User: The target is the RNA-binding protein KhpA from Katanobacteria.

Target sequence: MKEFIEYLIKQIVTRPEEVQVTDTFNEVDNTYNYRVTVSQDDMGLVIGKEGRTIKSIRALTRAKAIKDGVRINLELAEPEGKTEDADL

Starting binder sequence: NEDDLPEDPVMRRIRLALLRLIYRESGIPAGEFPRRIQRSLRRFARRMAEAAEENPELAENLRDLVVLVAKRVAAELIRERARERGGGAQ

Structure prediction before any mutation:
């Protein structure tokens, strides 16, 4: 699953070398938590207009997770620096 | 190689449609891409076609991702050719 998420993100972004996917597994609820980091310039590509792209990525990973019999949570982490200048 | 594998006719139709969409949206003829990129795009189209067959309601979502990939590989090819020209001047 981690490789699949990393693969999808790397196919879309302009700086694949900055893609990081970290995973944790919660044995209590059998949930894989994936945290995706991309370059600041690629955040918009991964999210897409009205969140369309990230919704598509989540839908694909959810479909794979159902087939594998696991629960997943996928989130896109904010890159360093963007939040400081975007609104404040 | 992947052509030698058994393939469901619906899967083949979806995969070929996605691959055609990739090259159309890239704006670059398929033959202008290096063979390694062509092979990577065929693998991507296959993985997306498998997801589409299992989840028909995701067809638009998959199409959107395919278009983004097409634009990324086109930009990568343009940059690679520019770098080769600059490197040749070395």
């Amino acid at each position: 699953m981690k490789e699949f998420i990393e693969y999808l993100i790397k196919q879309i972004v302009t700086r694949p070398e900055e893609v990081q996917v970290t995973d944790t597994f919660n044995e209590v609820d059998n949930t894989y938590n994936y945290r995706v980091t991309v370059s600041q310039d690629d955040m918009g590509l991964v999210i897409g207009k009205e969140g369309r792209t990230i919704k598509s990525i989540r839908a694909l990973t959810r479909a794979k997770a159902i087939k594998d019999g696991v629960r997943i949570n996928l989130e896109l982490a904010e890159p360093e620096g963007k939040t400081e200048d975007a609104d404040l | 190689n992947e052509d030698d594998l058994p393939e469901d006719p619906v899967m083949r139709r979806i995969r070929l449609a996605l691959l055609r969409l990739i090259y159309r949206e890239s704006g670059i003829p398929a033959g202008e891409f290096p063979r390694r990129i062509q092979r990577s795009l065929r693998r991507f189209a296959r993985r997306m076609a498998e997801a589409a067959e299992e989840n028909p309601e995701l067809a638009e979502n998959l199409r959107d991702l395919v278009v983004l990939v097409a634009k990324r590989v086109a930009a990568e090819l343009i940059r690679e050719r520019a770098r080769e020209r600059g490197g040749g001047a070395q």

Reply: Nothing here comes from an experiment; all structures and effects on binding are computed predictions.

User: Is binding better after the binder edits L65M and R72V, or not?

Reply: No, it is predicted to be far worse. In the binder's third helix, Leu65 rests against target Ser56, while Arg72 hydrogen-bonds to the backbone of target Gln11. Valine's side chain cannot make that bond, but the variant has no reliable pose, and either edit could be responsible.

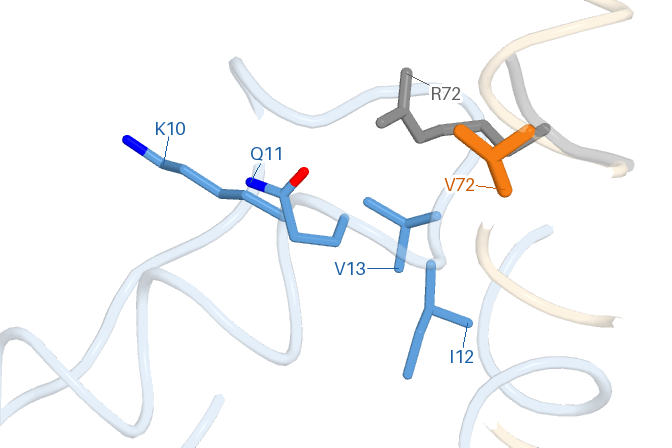
R72V overlaid on the starting pose near target Gln11, Ile12 and Val13, with the old side chain gray, the new one orange and target residues blue. Each close-up shows one of several predicted models, with close polar atoms joined by dashes; only those that persist from model to model count as bonds in the text.

User: Characterise the binding outcome of N61I with D64W.

Reply: Severely impaired binding is predicted. Binder Asn61 hydrogen-bonds to target Ser56, and binder Asp64 forms a salt bridge with target Arg52. The hydrophobic replacements cannot reproduce those interactions, and no convincing complex emerges.

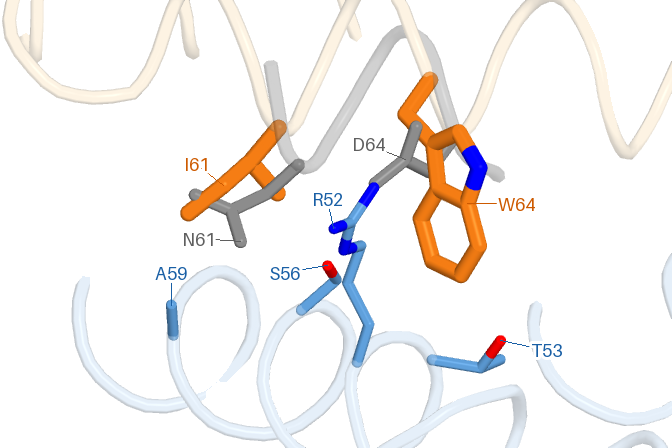
N61I and D64W beside target Arg52, Ser56 and Ala59.

User: Is R47L with L65D affinity-enhancing, affinity-reducing or affinity-neutral?

Reply: Strongly affinity-reducing, by prediction. Arg47, in the binder's second helix, pairs with target Glu3 and lies against Phe4 and Tyr7. Leucine removes its charge, while aspartate puts a charge where binder Leu65 meets target Ser56. Burying that charge may be costly, though the pose is too uncertain to tell.

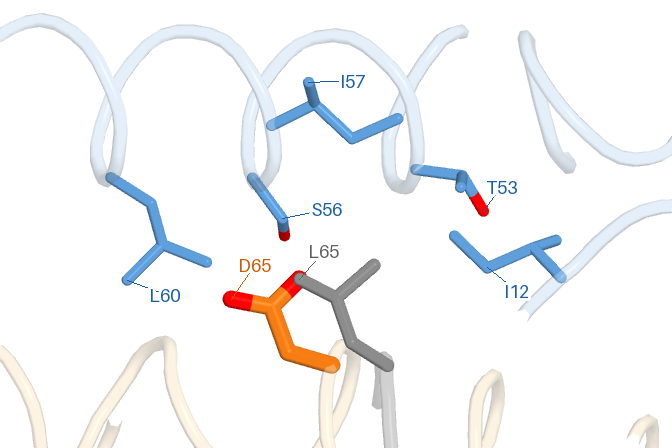
L65D overlaid on the starting pose near target Ile12, Ser56 and Leu60.

User: If the D64T variant were made, would it lose grip on the target?

Reply: No, its grip is expected to tighten. Binder position 64 trades its salt bridge with target Arg52 for packing against Ser56, and binder Met48 gains contact with target Phe4. Packing seems to matter more than charge here. This variant becomes the parent, the basis for further edits.

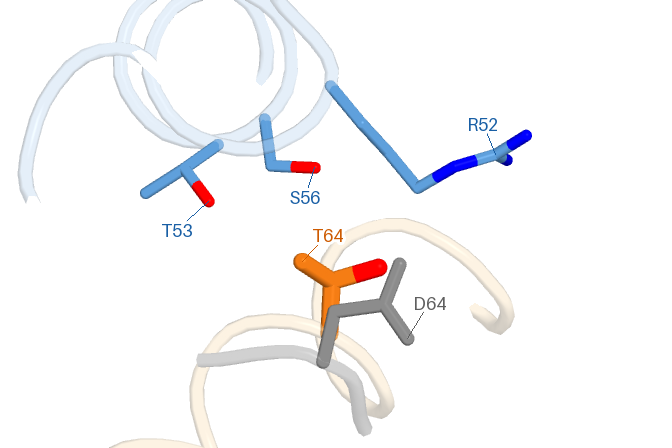
D64T beside target Arg52, Thr53 and Ser56.

User: Is the variant with E50W and T64S worse at binding than the parent?

Reply: Yes, it is modelled as much worse. Binder Glu50 has a backbone hydrogen bond with target Lys67, whereas tryptophan finds no lasting contact. Binder Ser64, lacking threonine's methyl group, only grazes target Ser56, and binder Met48 loses target Phe4. Either edit could account for the drop.

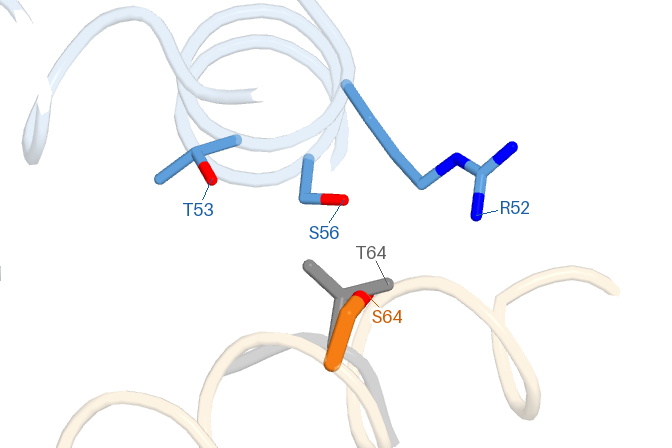
T64S beside target Arg52, Thr53 and Ser56.

User: Would T64V with V69T disrupt binding?

Reply: No, the pair enhances predicted binding. Binder Val64 swaps a hydroxyl for a methyl and packs against target Arg52 as well as Ser56. Binder Val69 leans on target Gln11, whereas Thr69 only brushes Gln11 and Ile12. Binder Met48 loses target Phe4 and Leu8, and binder Leu65 loses target Ser56. Broader packing at 64 plausibly outweighs these losses, but neither edit is isolated. Both enter the parent.

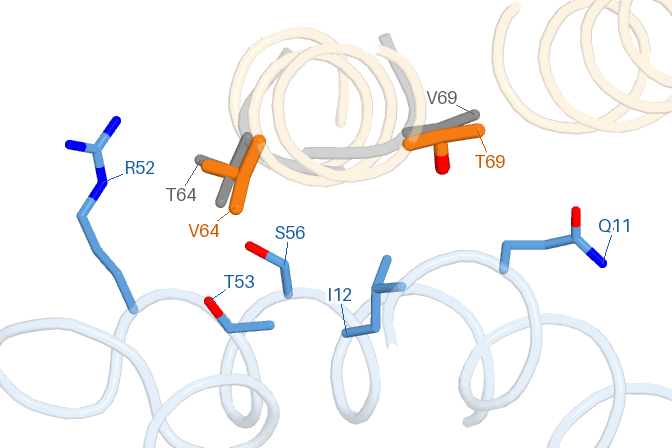
T64V and V69T with target Gln11, Ile12, Arg52 and Ser56.

User: Is binding better after R47G and N55I?

Reply: No, the prediction is far worse. Glycine removes the binder side chain lying against target Tyr7 and may loosen the helix. Binder Asn55, in a loop, hardly reaches target Ala63, and without a dependable pose the effect of isoleucine there is unclear.

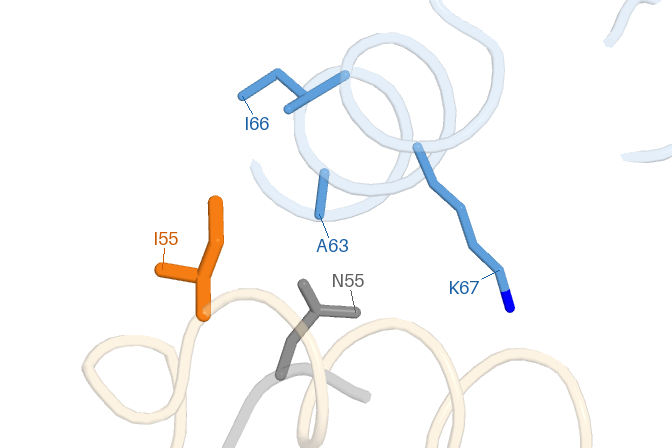
N55I near target Ala63, Ile66 and Lys67.

User: How would you characterise the outcome of R72L?

Reply: Predicted binding is badly impaired. Binder Arg72 lies along target Gln11 and Ile12 and donates a hydrogen bond to the Gln11 backbone. Leucine is shorter and has no side-chain donor, and the variant finds no settled placement. Hydrophobic bulk alone appears insufficient.

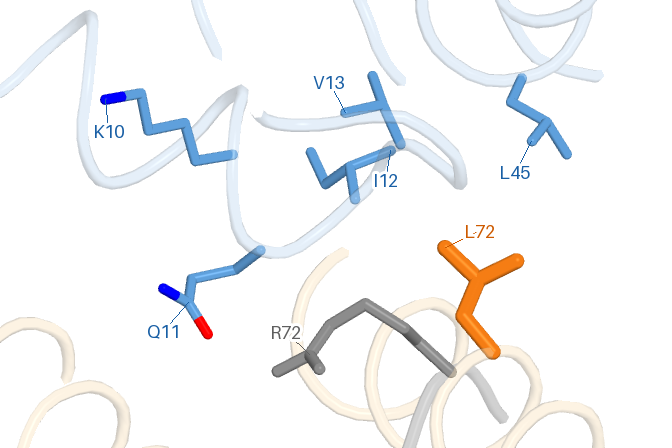
R72L near target Gln11, Ile12 and Val13.

User: How does L68H with T69V categorise for affinity?

Reply: As affinity-reducing, in the model. Binder Leu68 contacts target Ile12 and Thr53; histidine adds a hydrogen bond to Thr53 but gives up Ile12. Binder Val69, Met48 and Leu65 regain their packing on target Gln11, Leu8 and Ser56, respectively. Losing the hydrophobic Ile12 contact may outweigh those gains, though T69V could contribute.

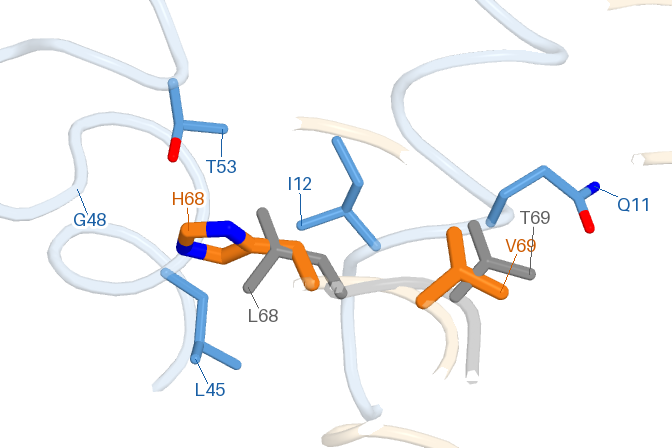
L68H and T69V with target Gln11, Ile12 and Thr53.

User: Would R47L alone loosen the binder's grip?

Reply: No, its predicted grip stays about the same. Binder Leu47 keeps target Tyr7 and adds Phe4, but binder Phe44 loses Tyr7, and binder Leu65 shifts from target Leu60 to Ser56. The parent stays. This tolerance suggests L65D is the damaging edit in round three, although the background differs.

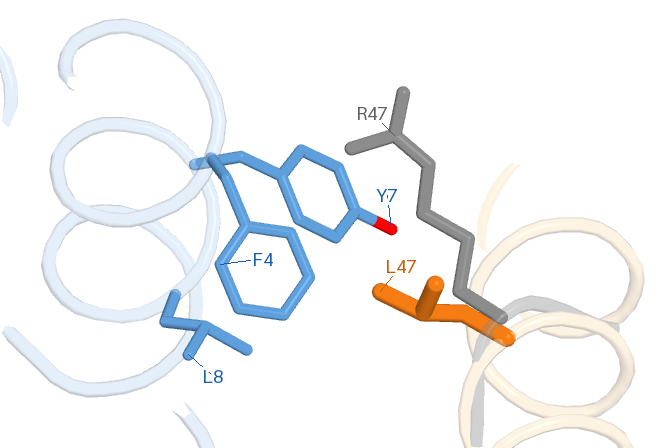
R47L beside target Phe4, Tyr7 and Leu8.

User: Is the L58F variant worse at binding than the parent?

Reply: Yes, far worse in the prediction. Leu58 reaches from a binder loop onto target Ala59 and Leu60. A rigid aromatic ring may not fit that spot, but there is no trustworthy pose to confirm a clash.

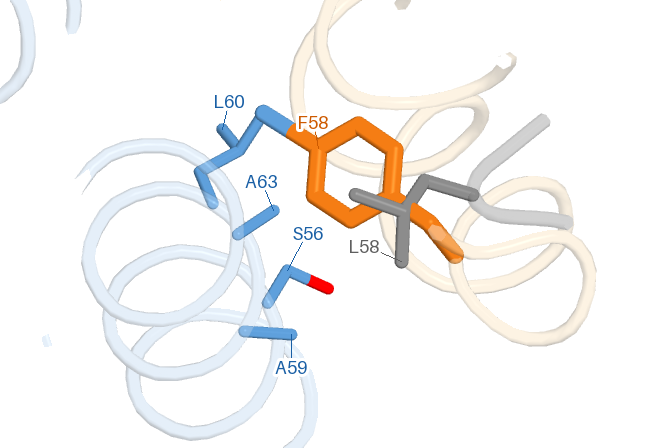
L58F near target Ala59, Leu60 and Ala63.

User: Would R47I with A51L disrupt binding?

Reply: No, they are predicted to enhance it. Binder Ile47 keeps arginine's contact with target Tyr7. Binder Ala51 scarcely reaches target Leu60, whereas the longer Leu51 settles against target Phe4, and binder Leu65 gains target Leu8. Fuller coverage of this hydrophobic patch is a likely reason. The credit belongs to the pair, and both join the parent.

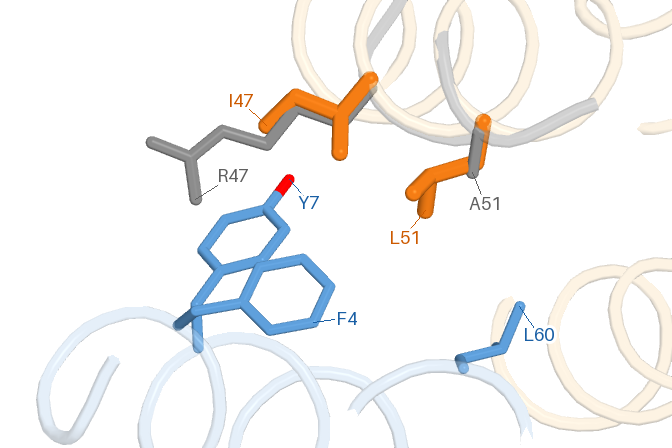
R47I and A51L with target Phe4, Tyr7 and Leu60.

User: Is binding better after I47V, or not?

Reply: Not better; it is computed as essentially unchanged. Binder Val47 still meets target Tyr7, and binder Phe44 adds a backbone hydrogen bond with that tyrosine. Isoleucine's extra carbon seems dispensable, but the parent keeps it.

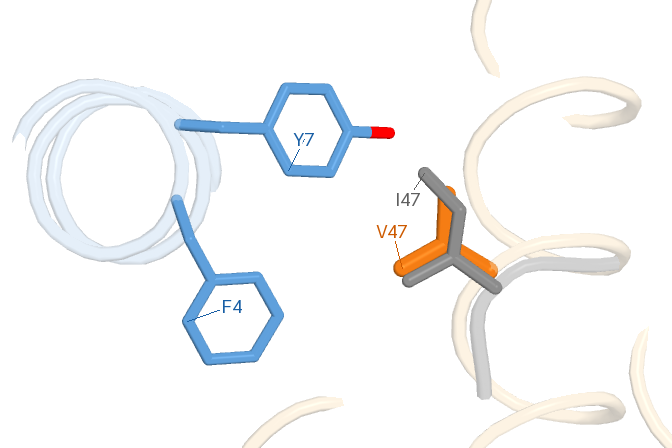
I47V beside target Phe4 and Tyr7.

User: Characterise the binding outcome of R72S.

Reply: Greatly impaired, according to the model. Binder Ser72 hydrogen-bonds to the backbone of target Gln11 and Val13 and still touches Ile12, but lacks arginine's packing on Gln11. The contacts hardly explain so large a drop; arginine's length or charge may matter.

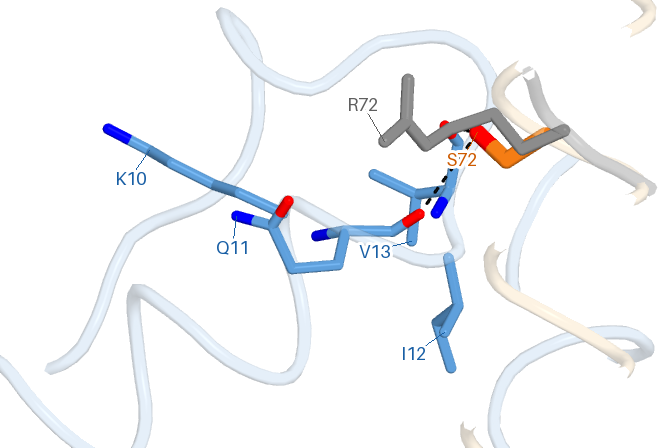
R72S beside target Gln11, Ile12 and Val13.

User: Which affinity category fits L58V with R72Q?

Reply: Sharply affinity-reducing, as modelled. The shorter binder Val58 keeps target Leu60 but loses Ala59, which binder Asn61 picks up. Binder Gln72 lies against target Ile12, Val13 and Thr14 without bonding to Gln11. This round alone cannot separate the two effects.

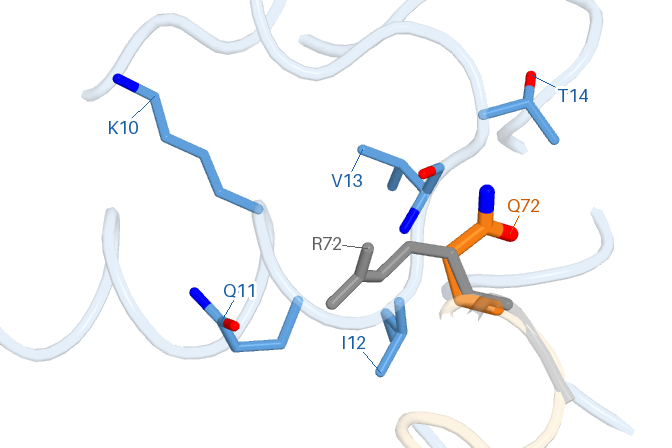
R72Q in the double variant, with target Gln11, Ile12, Val13 and Thr14.

User: With only R72Q, would the binder lose grip?

Reply: Yes, its predicted grip loosens greatly. Binder Gln72 again exchanges target Gln11 for Val13 and Thr14, so this edit is harmful even without L58V. Leucine, serine and glutamine all fall short, suggesting that the site favors arginine's combination of reach, charge and hydrogen bonding.

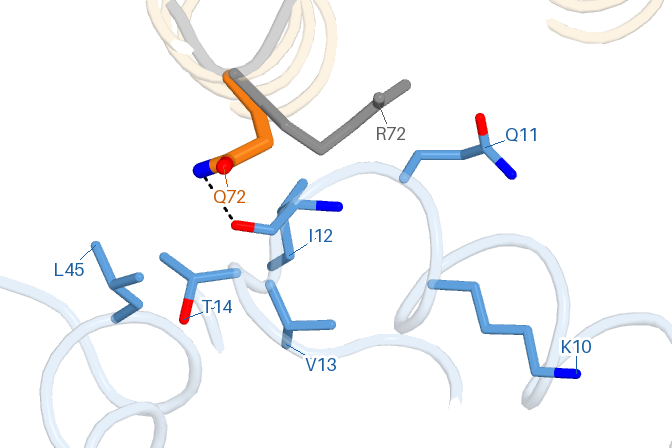
R72Q alone, with target Gln11, Ile12, Val13 and Thr14.

User: Does V64Y with L65R bind worse than the parent?

Reply: Yes, it is expected to bind far worse. Binder Val64 fits against target Arg52 and Ser56, and binder Leu65 against target Leu8 and Leu60. Tyrosine may crowd the first site, while arginine would bring charge among leucines. With no credible pose, both explanations are tentative.

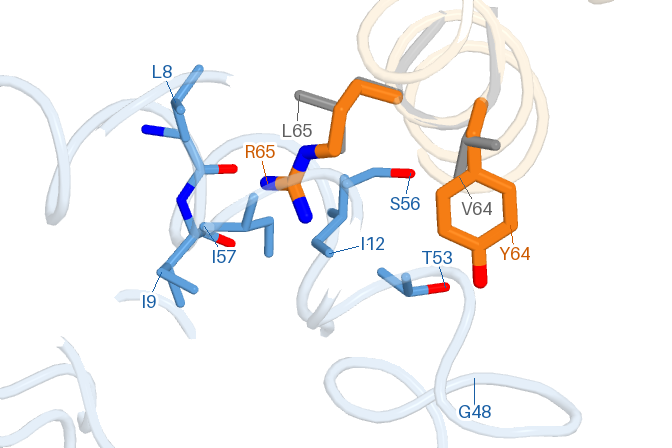
V64Y and L65R overlaid on the parent's pose near target Leu8, Ile12, Thr53 and Ser56.

User: Would E54Q with N61W disrupt binding?

Reply: Yes, predicted binding is heavily disrupted. Binder Glu54 forms a salt bridge with target Lys67, whereas neutral glutamine makes only a backbone hydrogen bond. Binder Trp61 spreads over target Lys55, Ser56 and Ala59 but forfeits the hydrogen bond to Ser56, and binder Leu65 loses target Leu8. The added surface apparently cannot repay these losses.

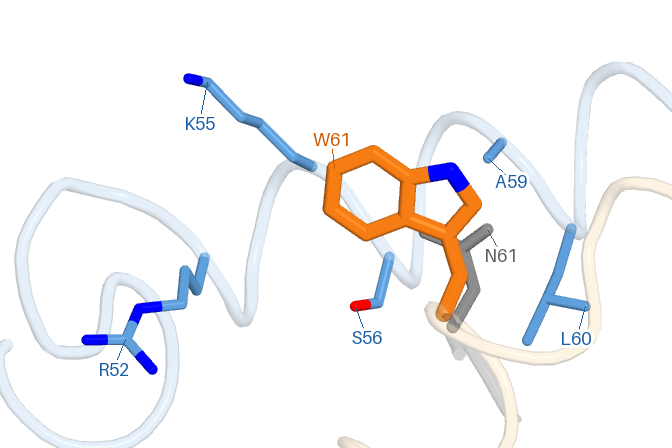
N61W beside target Lys55, Ser56 and Ala59.

User: Which design is best overall?

Reply: The parent from round twelve, carrying R47I, A51L, D64V and V69T. It is predicted to bind far better than the start, with a confidently modelled interface.

Its sequence: NEDDLPEDPVMRRIRLALLRLIYRESGIPAGEFPRRIQRSLRRFARIMAELAEENPELAENLRVLVVLTAKRVAAELIRERARERGGGAQ

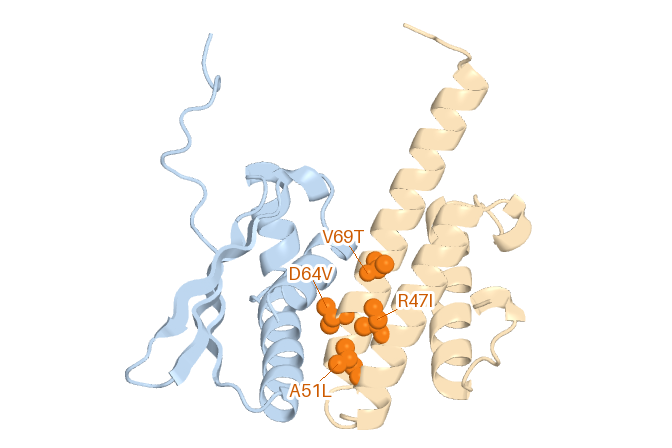
The final complex, with the target pale blue, the binder pale orange and side chains that differ from the start as orange spheres.

User: What does this target want from a binder?

Reply: The predictions favor hydrophobic packing across its helices, with a few specific polar contacts. Binder Phe44, Ile47 and Leu51 cover target Tyr7 and Phe4, with position 47 accepting several aliphatic side chains. Binder leucines 58, 62 and 65 gather around target Leu60, and binder Leu68 spans target Ile12 and Thr53. At binder position 64, a compact branched side chain such as valine suits target Arg52 and Ser56.

The favored polar contacts join binder Arg72 to the target's Gln11 backbone, binder Asn61 to target Ser56, and binder Glu54 to target Lys67. Single edits argue against replacing Arg72 or putting phenylalanine at 58. Paired edits argue, less directly, against charge at 65, large aromatics at 61 or 64, glycine at 47 and histidine at 68.